# Substitutions at a nanobody interface with a phage tail assembly protein

The surface covered by the binder is largely helical and mixed in character: acidic and basic side chains lie among aromatic and aliphatic ones, and a phenylalanine closes the chain at its end. It belongs to a phage tail assembly protein from Campylobacterales, of which the sequence shown may be a single domain. The binder is a nanobody. Structures and outcomes alike are computed, not measured: each binding label derives from interface scores on predicted structures.

Target sequence: MKKIELSNGKTVEMREPKVKDVRAVSFEKNEEERTYLLISNLTGISNDELNELSFKDFRKLDKELQGFF

Starting binder sequence: QVQLVESGGGLVQAGGSLRLSCGASGTPFTMGRMGWYRQASGKQRELVASIKISGSTNYADSVKGRFTISRDNAKNTVYLQMNSLKPEDTAVYYCKARRFNGYDFKDYWGQGTQVTVSS

The predicted pose of the binder on its target:
Amino acid sequence: MKKIELSNGKTVEMREPKVKDVRAVSFEKNEEERTYLLISNLTGISNDELNELSFKDFRKLDKELQGFF
Amino acid sequence: QVQLVESGGGLVQAGGSLRLSCGASGTPFTMGRMGWYRQASGKQRELVASIKISGSTNYADSVKGRFTISRDNAKNTVYLQMNSLKPEDTAVYYCKARRFNGYDFKDYWGQGTQVTVSS
Repeated sequence: MKKIELSNGKTVEMREPKVKDVRAVSFEKNEEERTYLLISNLTGISNDELNELSFKDFRKLDKELQGFF
Repeated sequence: QVQLVESGGGLVQAGGSLRLSCGASGTPFTMGRMGWYRQASGKQRELVASIKISGSTNYADSVKGRFTISRDNAKNTVYLQMNSLKPEDTAVYYCKARRFNGYDFKDYWGQGTQVTVSS
């Protein structure tokens, strides 16, 4: 339910994580990769698109994720 | 490796002020809740102040009105402005950061910085 504006003007919506979202990524043991998968699932951004973000834009998404906890 | 590094401690006269800083390095990720704890000689470590990403704060009763916690999320840095310092504020001050790692919470602690308030 959060809207995030990226540097290119694109708006990304991030939904609130639920238990099922955390469980869906629990197979991944690497904490960094698990975070990437969780952000991808909550925003609908593909892994390819996520990998092309600037660190500034990525940090916006990560900040909003951490704000739910 | 995530590292928290405190700075700004030192010796100050009663009634004086100090500003503590703590930055998290070694990670591209944003820290969640951050805070300051202190431990006086012979006592248990206690919470001084904490702050969420939202800016929501919590203070120990003993420092309320005198200390102000703030943060810069872009720099993964938390600050503690300490005013009207008293000898009983003398302690080692520790920075703490917490992050959700996709499974549970992980806590990070700094090494501590000494604050000494002389009468």

Residues are numbered sequentially along each chain, not by an antibody scheme. In the starting model, the binder's first CDR places Phe29 against the target's Glu32, Thr35, Tyr36, Phe58 and Asp62. In the second, Ile53 rests on the target's Lys63 and Gln66. In the third, Arg99 forms a salt bridge with target Asp62, Phe100 reaches Val22, Leu38 and Phe69, Asn101 hydrogen-bonds to Glu31, and Phe105 meets Phe69. Each step below is compared with the parent, the best design so far.

## 1. Thr30 to Val

With Thr30 to Val, the binder is predicted to hold the target more firmly, and the substitution is carried forward. Thr30, in CDR1, touches target Lys63 and hydrogen-bonds to Asp62 through its backbone. Val30 keeps both contacts and also lies against Arg59 and Asp62. A plausible reason is that the less polar side chain suits the carbon-rich stretches of Arg59 and Lys63.

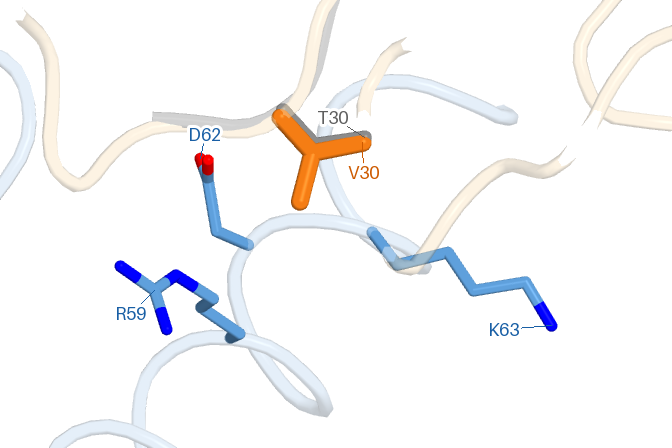
Thr30 to Val beside target residues Arg59, Asp62 and Lys63, with the old side chain in gray, the new one in orange and the target's residues in blue. Dashes in these pictures mark polar contacts in a single prediction; only those that persist from model to model count as bonds in the text.

## 2. Arg99 to Ser

Under Arg99 to Ser, predicted affinity for the target goes down sharply, so the parent stands. Arg99, in CDR3, pairs its positive charge with target Asp62 and lies along Gln66. Ser99 cannot be placed with confidence in the model. The likely cost is the salt bridge, since serine is short and uncharged.

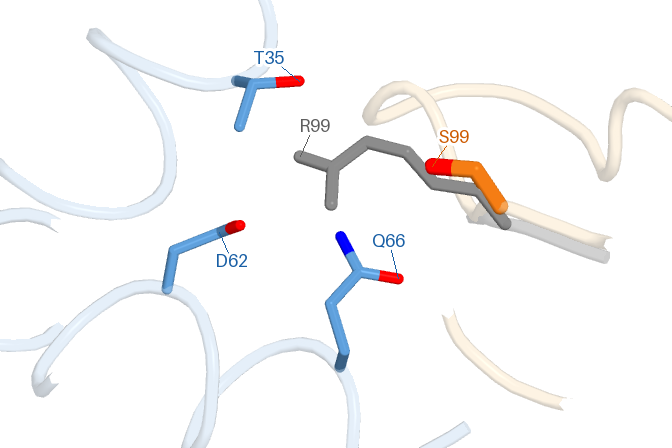
Arg99 to Ser, shown with target residues Thr35, Asp62 and Gln66.

## 3. Asn101 to Trp

The Asn101 to Trp variant probably binds the target far better, and it becomes the parent. Asn101, in CDR3, hydrogen-bonds to target Glu31 and Arg34 and also holds Arg34 through its backbone. Trp101 gives up the side-chain hydrogen bonds, keeps the backbone one, and spreads over Glu31 and Glu32. Nearby, binder Asp104 gains a salt bridge with Arg34 but comes close to Glu31, which is also negative, while Phe100 loses Leu38. The large aromatic surface probably outweighs the lost polar contacts.

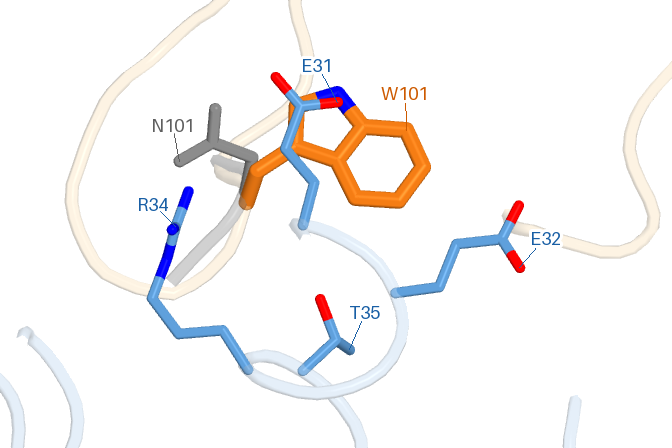
Asn101 to Trp, shown with target residues Glu31, Glu32, Arg34 and Thr35.

## 4. Pro28 to Glu

The predicted effect of Pro28 to Glu on binding is negative, and the substitution is dropped. Pro28, in CDR1, rests on target Phe55 and hydrogen-bonds to Arg59 through its backbone. Glu28 still touches Phe55 but loses that hydrogen bond, and Ile53 of the binder no longer reaches Gly67. The new negative charge finds no partner in the modelled contacts, which may be why it does not repay the loss.

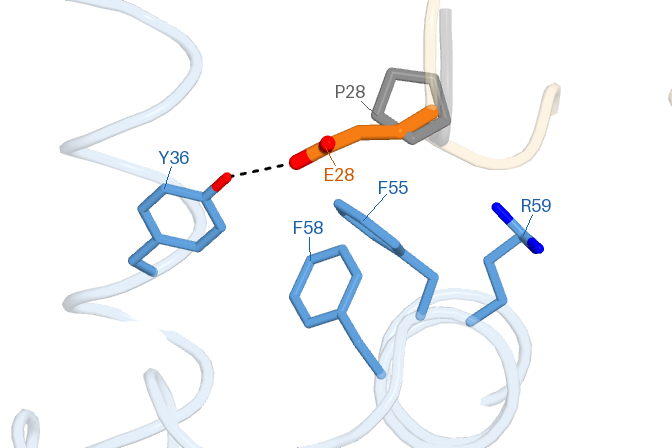
Pro28 to Glu, shown with target residues Tyr36, Phe55, Phe58 and Arg59.

## 5. Phe105 to Met

Scoring of Phe105 to Met against the target places its predicted binding far below the parent's, and the parent is kept. Phe105, in CDR3, stacks its bulk against Phe69 at the end of the target chain. Met105 is also hydrophobic, yet the model does not settle it in a reliable position. The loss of an aromatic partner for Phe69 is a reasonable explanation.

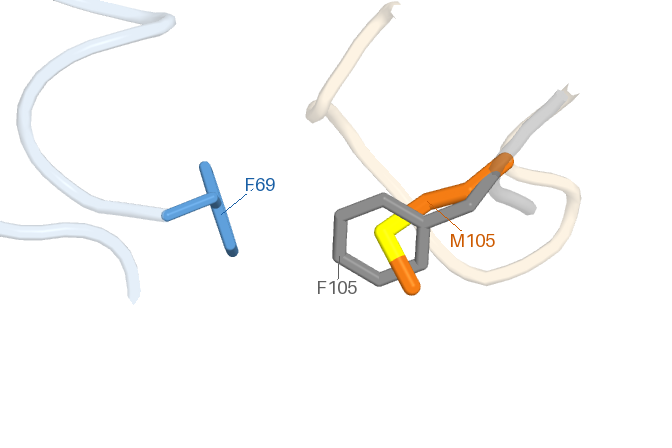
Phe105 to Met, with the variant laid onto the earlier design's pose, beside target residue Phe69.

## 6. Tyr103 to Asn

Provided Tyr103 to Asn is present, the binder's hold on the target is predicted to tighten; the substitution is carried forward. Tyr103, in CDR3, lies against target Val22, Ser26 and Arg34. Asn103 leaves Val22 but hydrogen-bonds to Ser26 and Arg34 while still touching both. Binder Asp104 also no longer crowds the like-charged Glu31. A compact polar side chain appears to match these two polar neighbours better than a bulky ring.

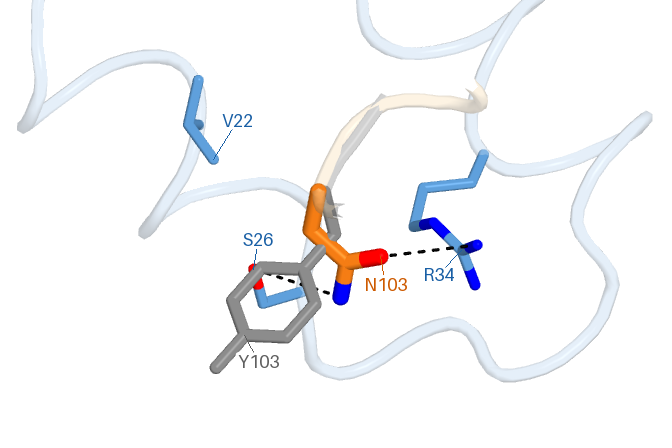
Tyr103 to Asn, shown with target residues Val22, Ser26 and Arg34.

## 7. Phe105 to Thr

With Phe105 to Thr, the binder is predicted to hold the target much less firmly, and the parent is retained. Phe105 again starts against target Phe69. Thr105 makes no lasting contact with the target, and binder Asp104 returns to the neighbourhood of Glu31, negative beside negative. Threonine is probably too small and too polar to replace the ring.

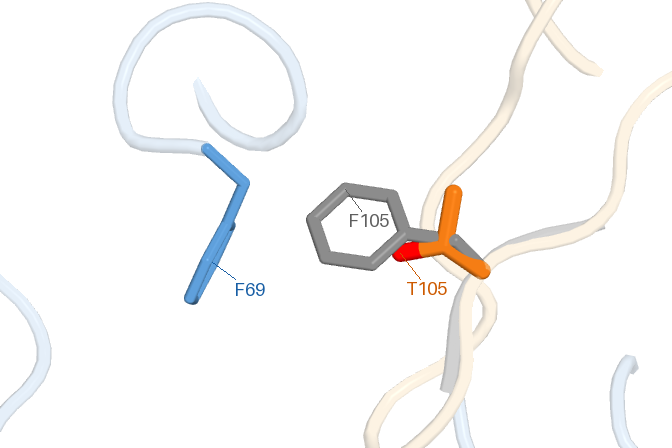
Phe105 to Thr, shown with target residue Phe69.

## 8. Phe29 to Asn

Under Phe29 to Asn, predicted affinity for the target holds roughly steady; without a gain, the parent remains. Phe29 covers target Glu32, Thr35, Tyr36 and Phe58. Asn29 only grazes Glu32, Phe58, Arg59 and Asp62. Binder Asp104 also nears Glu31 again, and Asn103 loses its packing against Ser26. These contacts look poorer, and they do not explain why the prediction hardly moves.

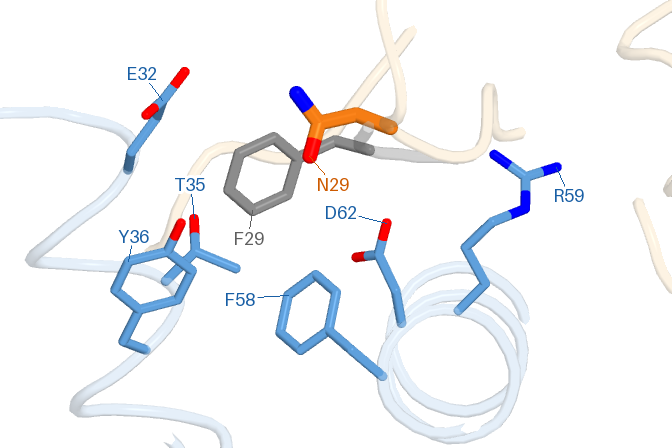
Phe29 to Asn, shown with target residues Glu32, Thr35, Tyr36, Phe58, Arg59 and Asp62.

## 9. Gly102 to Ser

The Gly102 to Ser variant probably binds the target far worse, and it is set aside. Gly102, in CDR3, skims target Val22, Val25, Arg34, Thr35 and Leu38. Ser102 presses on Arg34, while binder Asn103 loses its contacts with Ser26 and the backbone of Asn73 lets go of Arg59. One inference is that the loop sits too close to the helices to admit a side chain here.

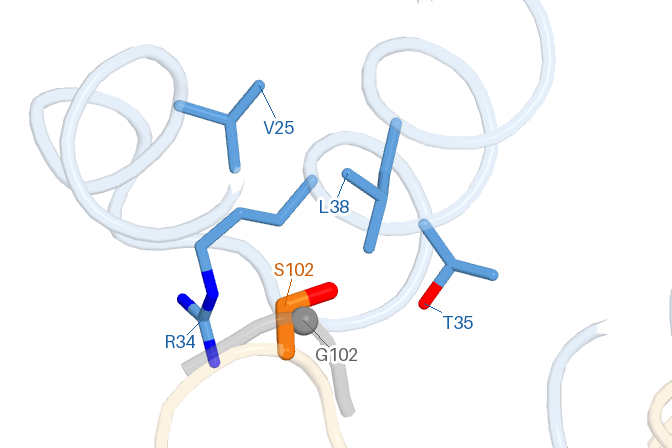
Gly102 to Ser, shown with target residues Val25, Arg34, Thr35 and Leu38.

## 10. Asn103 to Phe

The predicted effect of Asn103 to Phe on binding is strongly negative, so Asn103 stays. Its hydrogen bonds to target Ser26 and Arg34 disappear, and Phe103 turns to Val19, Val22 and Arg23 instead. Binder Pro28 gains Phe58 and Phe29 gains Asp62, but Ile53 loses Gln66, Phe105 loses Phe69, and the backbone of Asn73 loses Arg59. The bulky, nonpolar ring probably cannot replace the polar contacts and may disturb its surroundings.

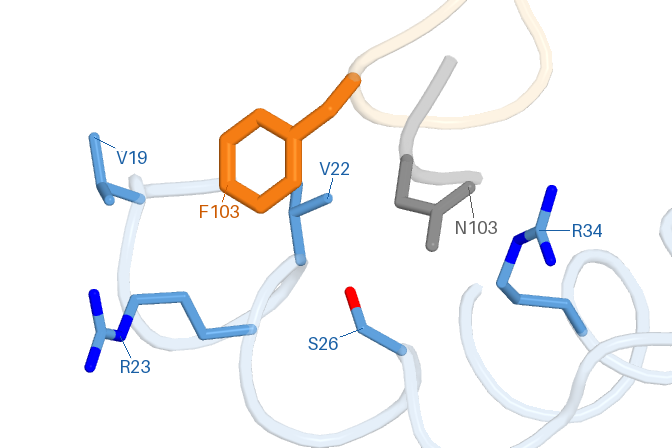
Asn103 to Phe, shown with target residues Val19, Val22, Arg23, Ser26 and Arg34.

## 11. Arg99 to Tyr

Scoring of Arg99 to Tyr against the target places its predicted binding far below the parent's, and Arg99 is kept. Tyr99 still engages the same two target residues, hydrogen-bonding to Asp62 and Gln66 and lying against both. Binder Phe29 gains contact with Asp62 as Val30 loses it. What is missing is the positive charge opposite Asp62, which likely matters more than the extra hydrogen bonds.

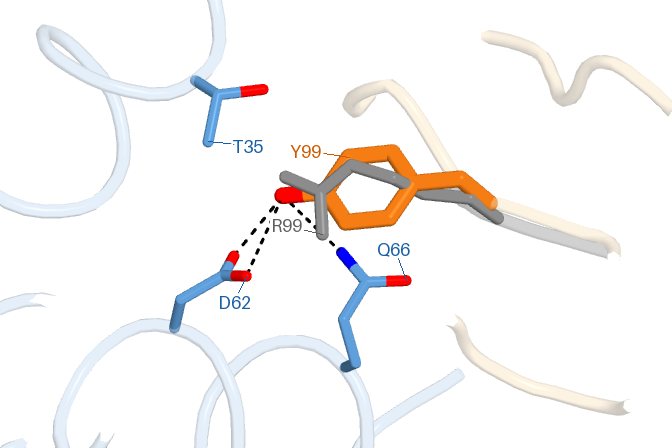
Arg99 to Tyr, shown with target residues Thr35, Asp62 and Gln66.

## 12. Gly102 to Ala

Provided Gly102 to Ala is present, the binder's hold on the target is predicted to loosen greatly, and the parent is unchanged. Ala102 adds a single methyl group, which lies against target Arg34 and Leu38 where glycine merely skimmed the surface. No other contact is lost. That so small an addition costs so much again suggests tight spacing.

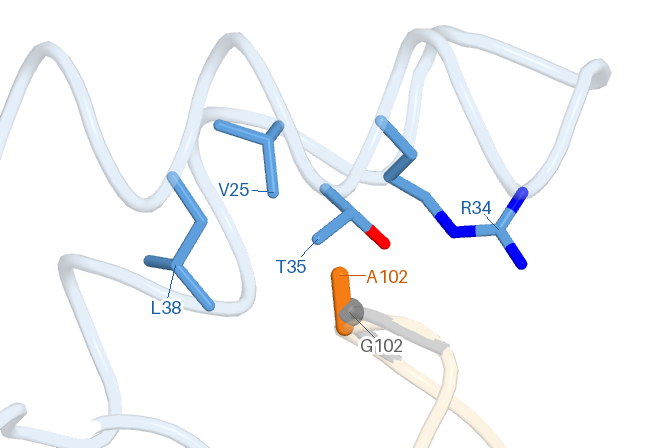
Gly102 to Ala, shown with target residues Val25, Arg34, Thr35 and Leu38.

## 13. Gly102 to Leu

With Gly102 to Leu, the binder is predicted to hold the target far less firmly, and glycine is retained. Leu102 gains packing against target Arg34, Leu38 and Phe69, and the backbone of binder Thr27 finds Arg59. Against this, Asn103 loses Ser26, Asn73 loses its backbone bond to Arg59, and Asp104 nears Glu31. The added hydrophobic contact probably comes at the price of displacing the loop.

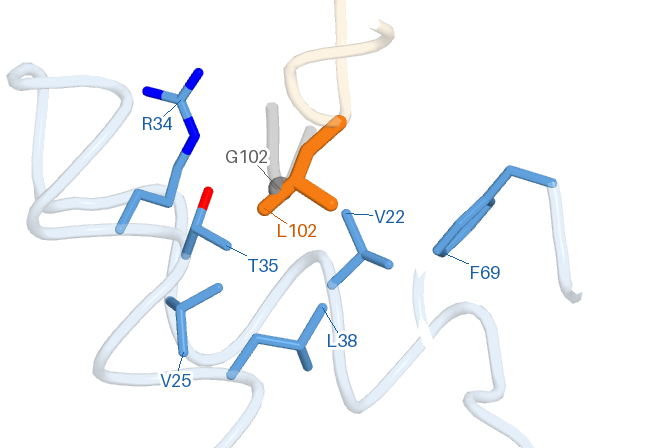
Gly102 to Leu, shown with target residues Val22, Val25, Arg34, Thr35, Leu38 and Phe69.

## 14. Phe29 to Leu

Under Phe29 to Leu, predicted affinity for the target goes down, and the parent remains. Leu29 still covers target Glu32, Thr35 and Phe58 and adds Glu31, but it leaves Tyr36. Losing the ring is not a sufficient explanation, because asparagine at this position scores level with phenylalanine. The contacts leave the difference unexplained.

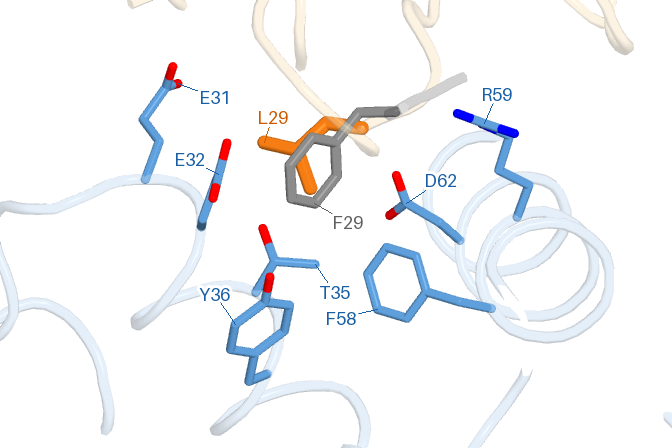
Phe29 to Leu, shown with target residues Glu31, Glu32, Thr35, Tyr36, Phe58, Arg59 and Asp62.

## 15. Phe29 to Trp with Asp104 to Glu

The variant combining Phe29 to Trp and Asp104 to Glu probably binds the target better, and both substitutions are carried forward. Trp29 keeps the contacts of Phe29, adds Asp62, and hydrogen-bonds to Glu32. Glu104 preserves the salt bridge with target Arg34 but sits near the like-charged Glu31; binder Asn103 loses its packing on Ser26. The larger, hydrogen-bonding ring may help, but the two substitutions are not tested apart, so neither can be credited.

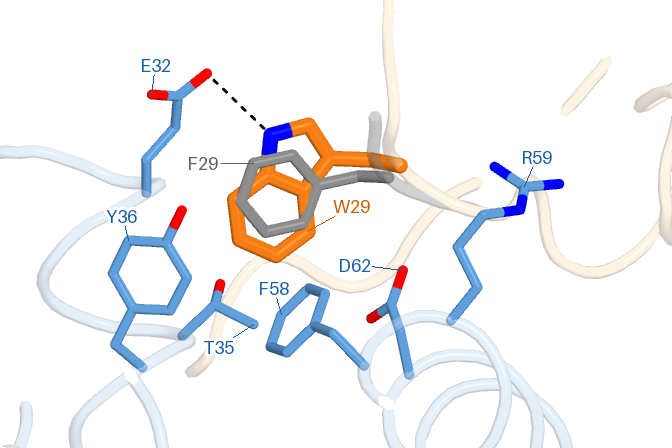
Phe29 to Trp, shown with target residues Glu32, Thr35, Tyr36, Phe58, Arg59 and Asp62.

## 16. Gly102 to Asn

The predicted effect of Gly102 to Asn on binding is strongly negative, and the parent stands. Asn102 hydrogen-bonds to target Arg34 and lies against it, yet binder Glu104 loses its salt bridge with that same arginine. Asn73 gains contact with Lys63. A new polar partner evidently does not offset the cost of a side chain at this position in the model.

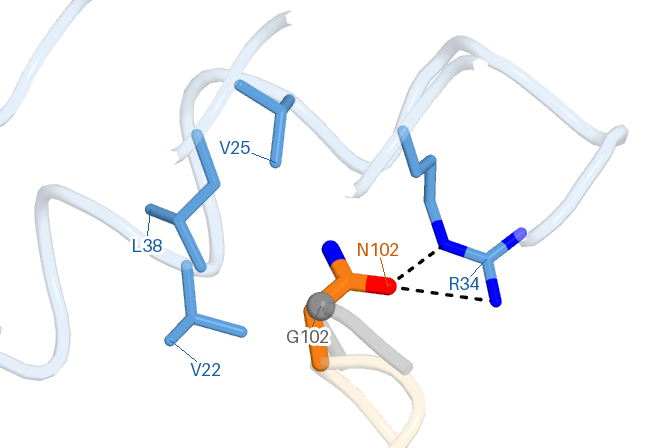
Gly102 to Asn, shown with target residues Val22, Val25, Arg34 and Leu38.

## 17. Arg99 to Ser with Gly102 to Ser

Scoring of the paired substitutions Arg99 to Ser and Gly102 to Ser against the target places their predicted binding far below the parent's, and neither is adopted. Neither serine settles into a dependable position, and the salt bridge to target Asp62 is gone. Each substitution also scores far worse alone in an earlier parent, but the pair does not show how the loss divides.

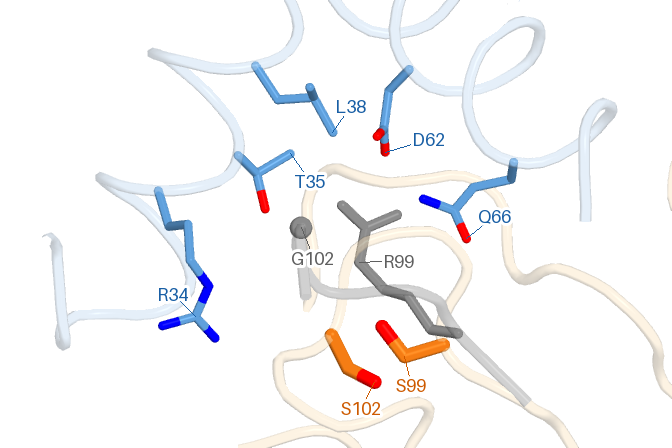
Gly102 to Ser and Arg99 to Ser, with the variant laid onto the earlier design's pose, beside target residues Arg34, Thr35, Leu38, Asp62 and Gln66.

## The final design and what the target wants

The best design overall is the parent left by step 15, carrying Trp29, Val30, Trp101, Asn103 and Glu104. It is predicted to bind far better than the starting nanobody.

Final binder sequence: QVQLVESGGGLVQAGGSLRLSCGASGTPWVMGRMGWYRQASGKQRELVASIKISGSTNYADSVKGRFTISRDNAKNTVYLQMNSLKPEDTAVYYCKARRFWGNEFKDYWGQGTQVTVSS

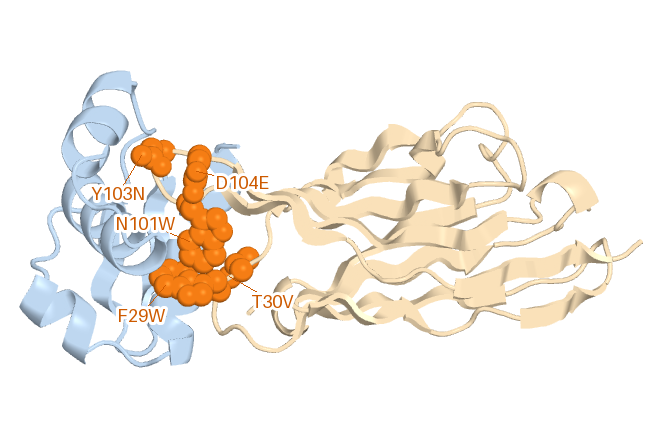
The whole final complex, with the target in pale blue, the binder in pale orange, and the side chains that differ from the start as orange spheres.

The predictions favor a binder whose CDR3 carries most of the interface. Position 99 needs arginine, whose charge answers target Asp62; serine and tyrosine both fall far short. Position 105 needs phenylalanine against Phe69, since neither methionine nor threonine substitutes for it. Position 101 favors the broad ring of tryptophan over Glu31 and Glu32, and position 103 favors asparagine, beside Ser26 and Arg34, over tyrosine or phenylalanine. Position 102 should remain glycine: serine, alanine, leucine and asparagine are all predicted to be greatly worse, whatever contacts they gain.

In CDR1, valine is preferred to threonine at position 30, and proline to glutamate at position 28. Tryptophan at position 29 is promising only in combination with Glu104; leucine there is unfavorable and asparagine neutral. Ile53, Phe100 and Lys106, which pairs with Glu31 in the final model, are never varied, so their importance is suggested by contacts alone. Above all, the predictions advise against filling the space at Gly102 or removing the charge at Arg99, and they show that gaining a contact does not guarantee a better binder.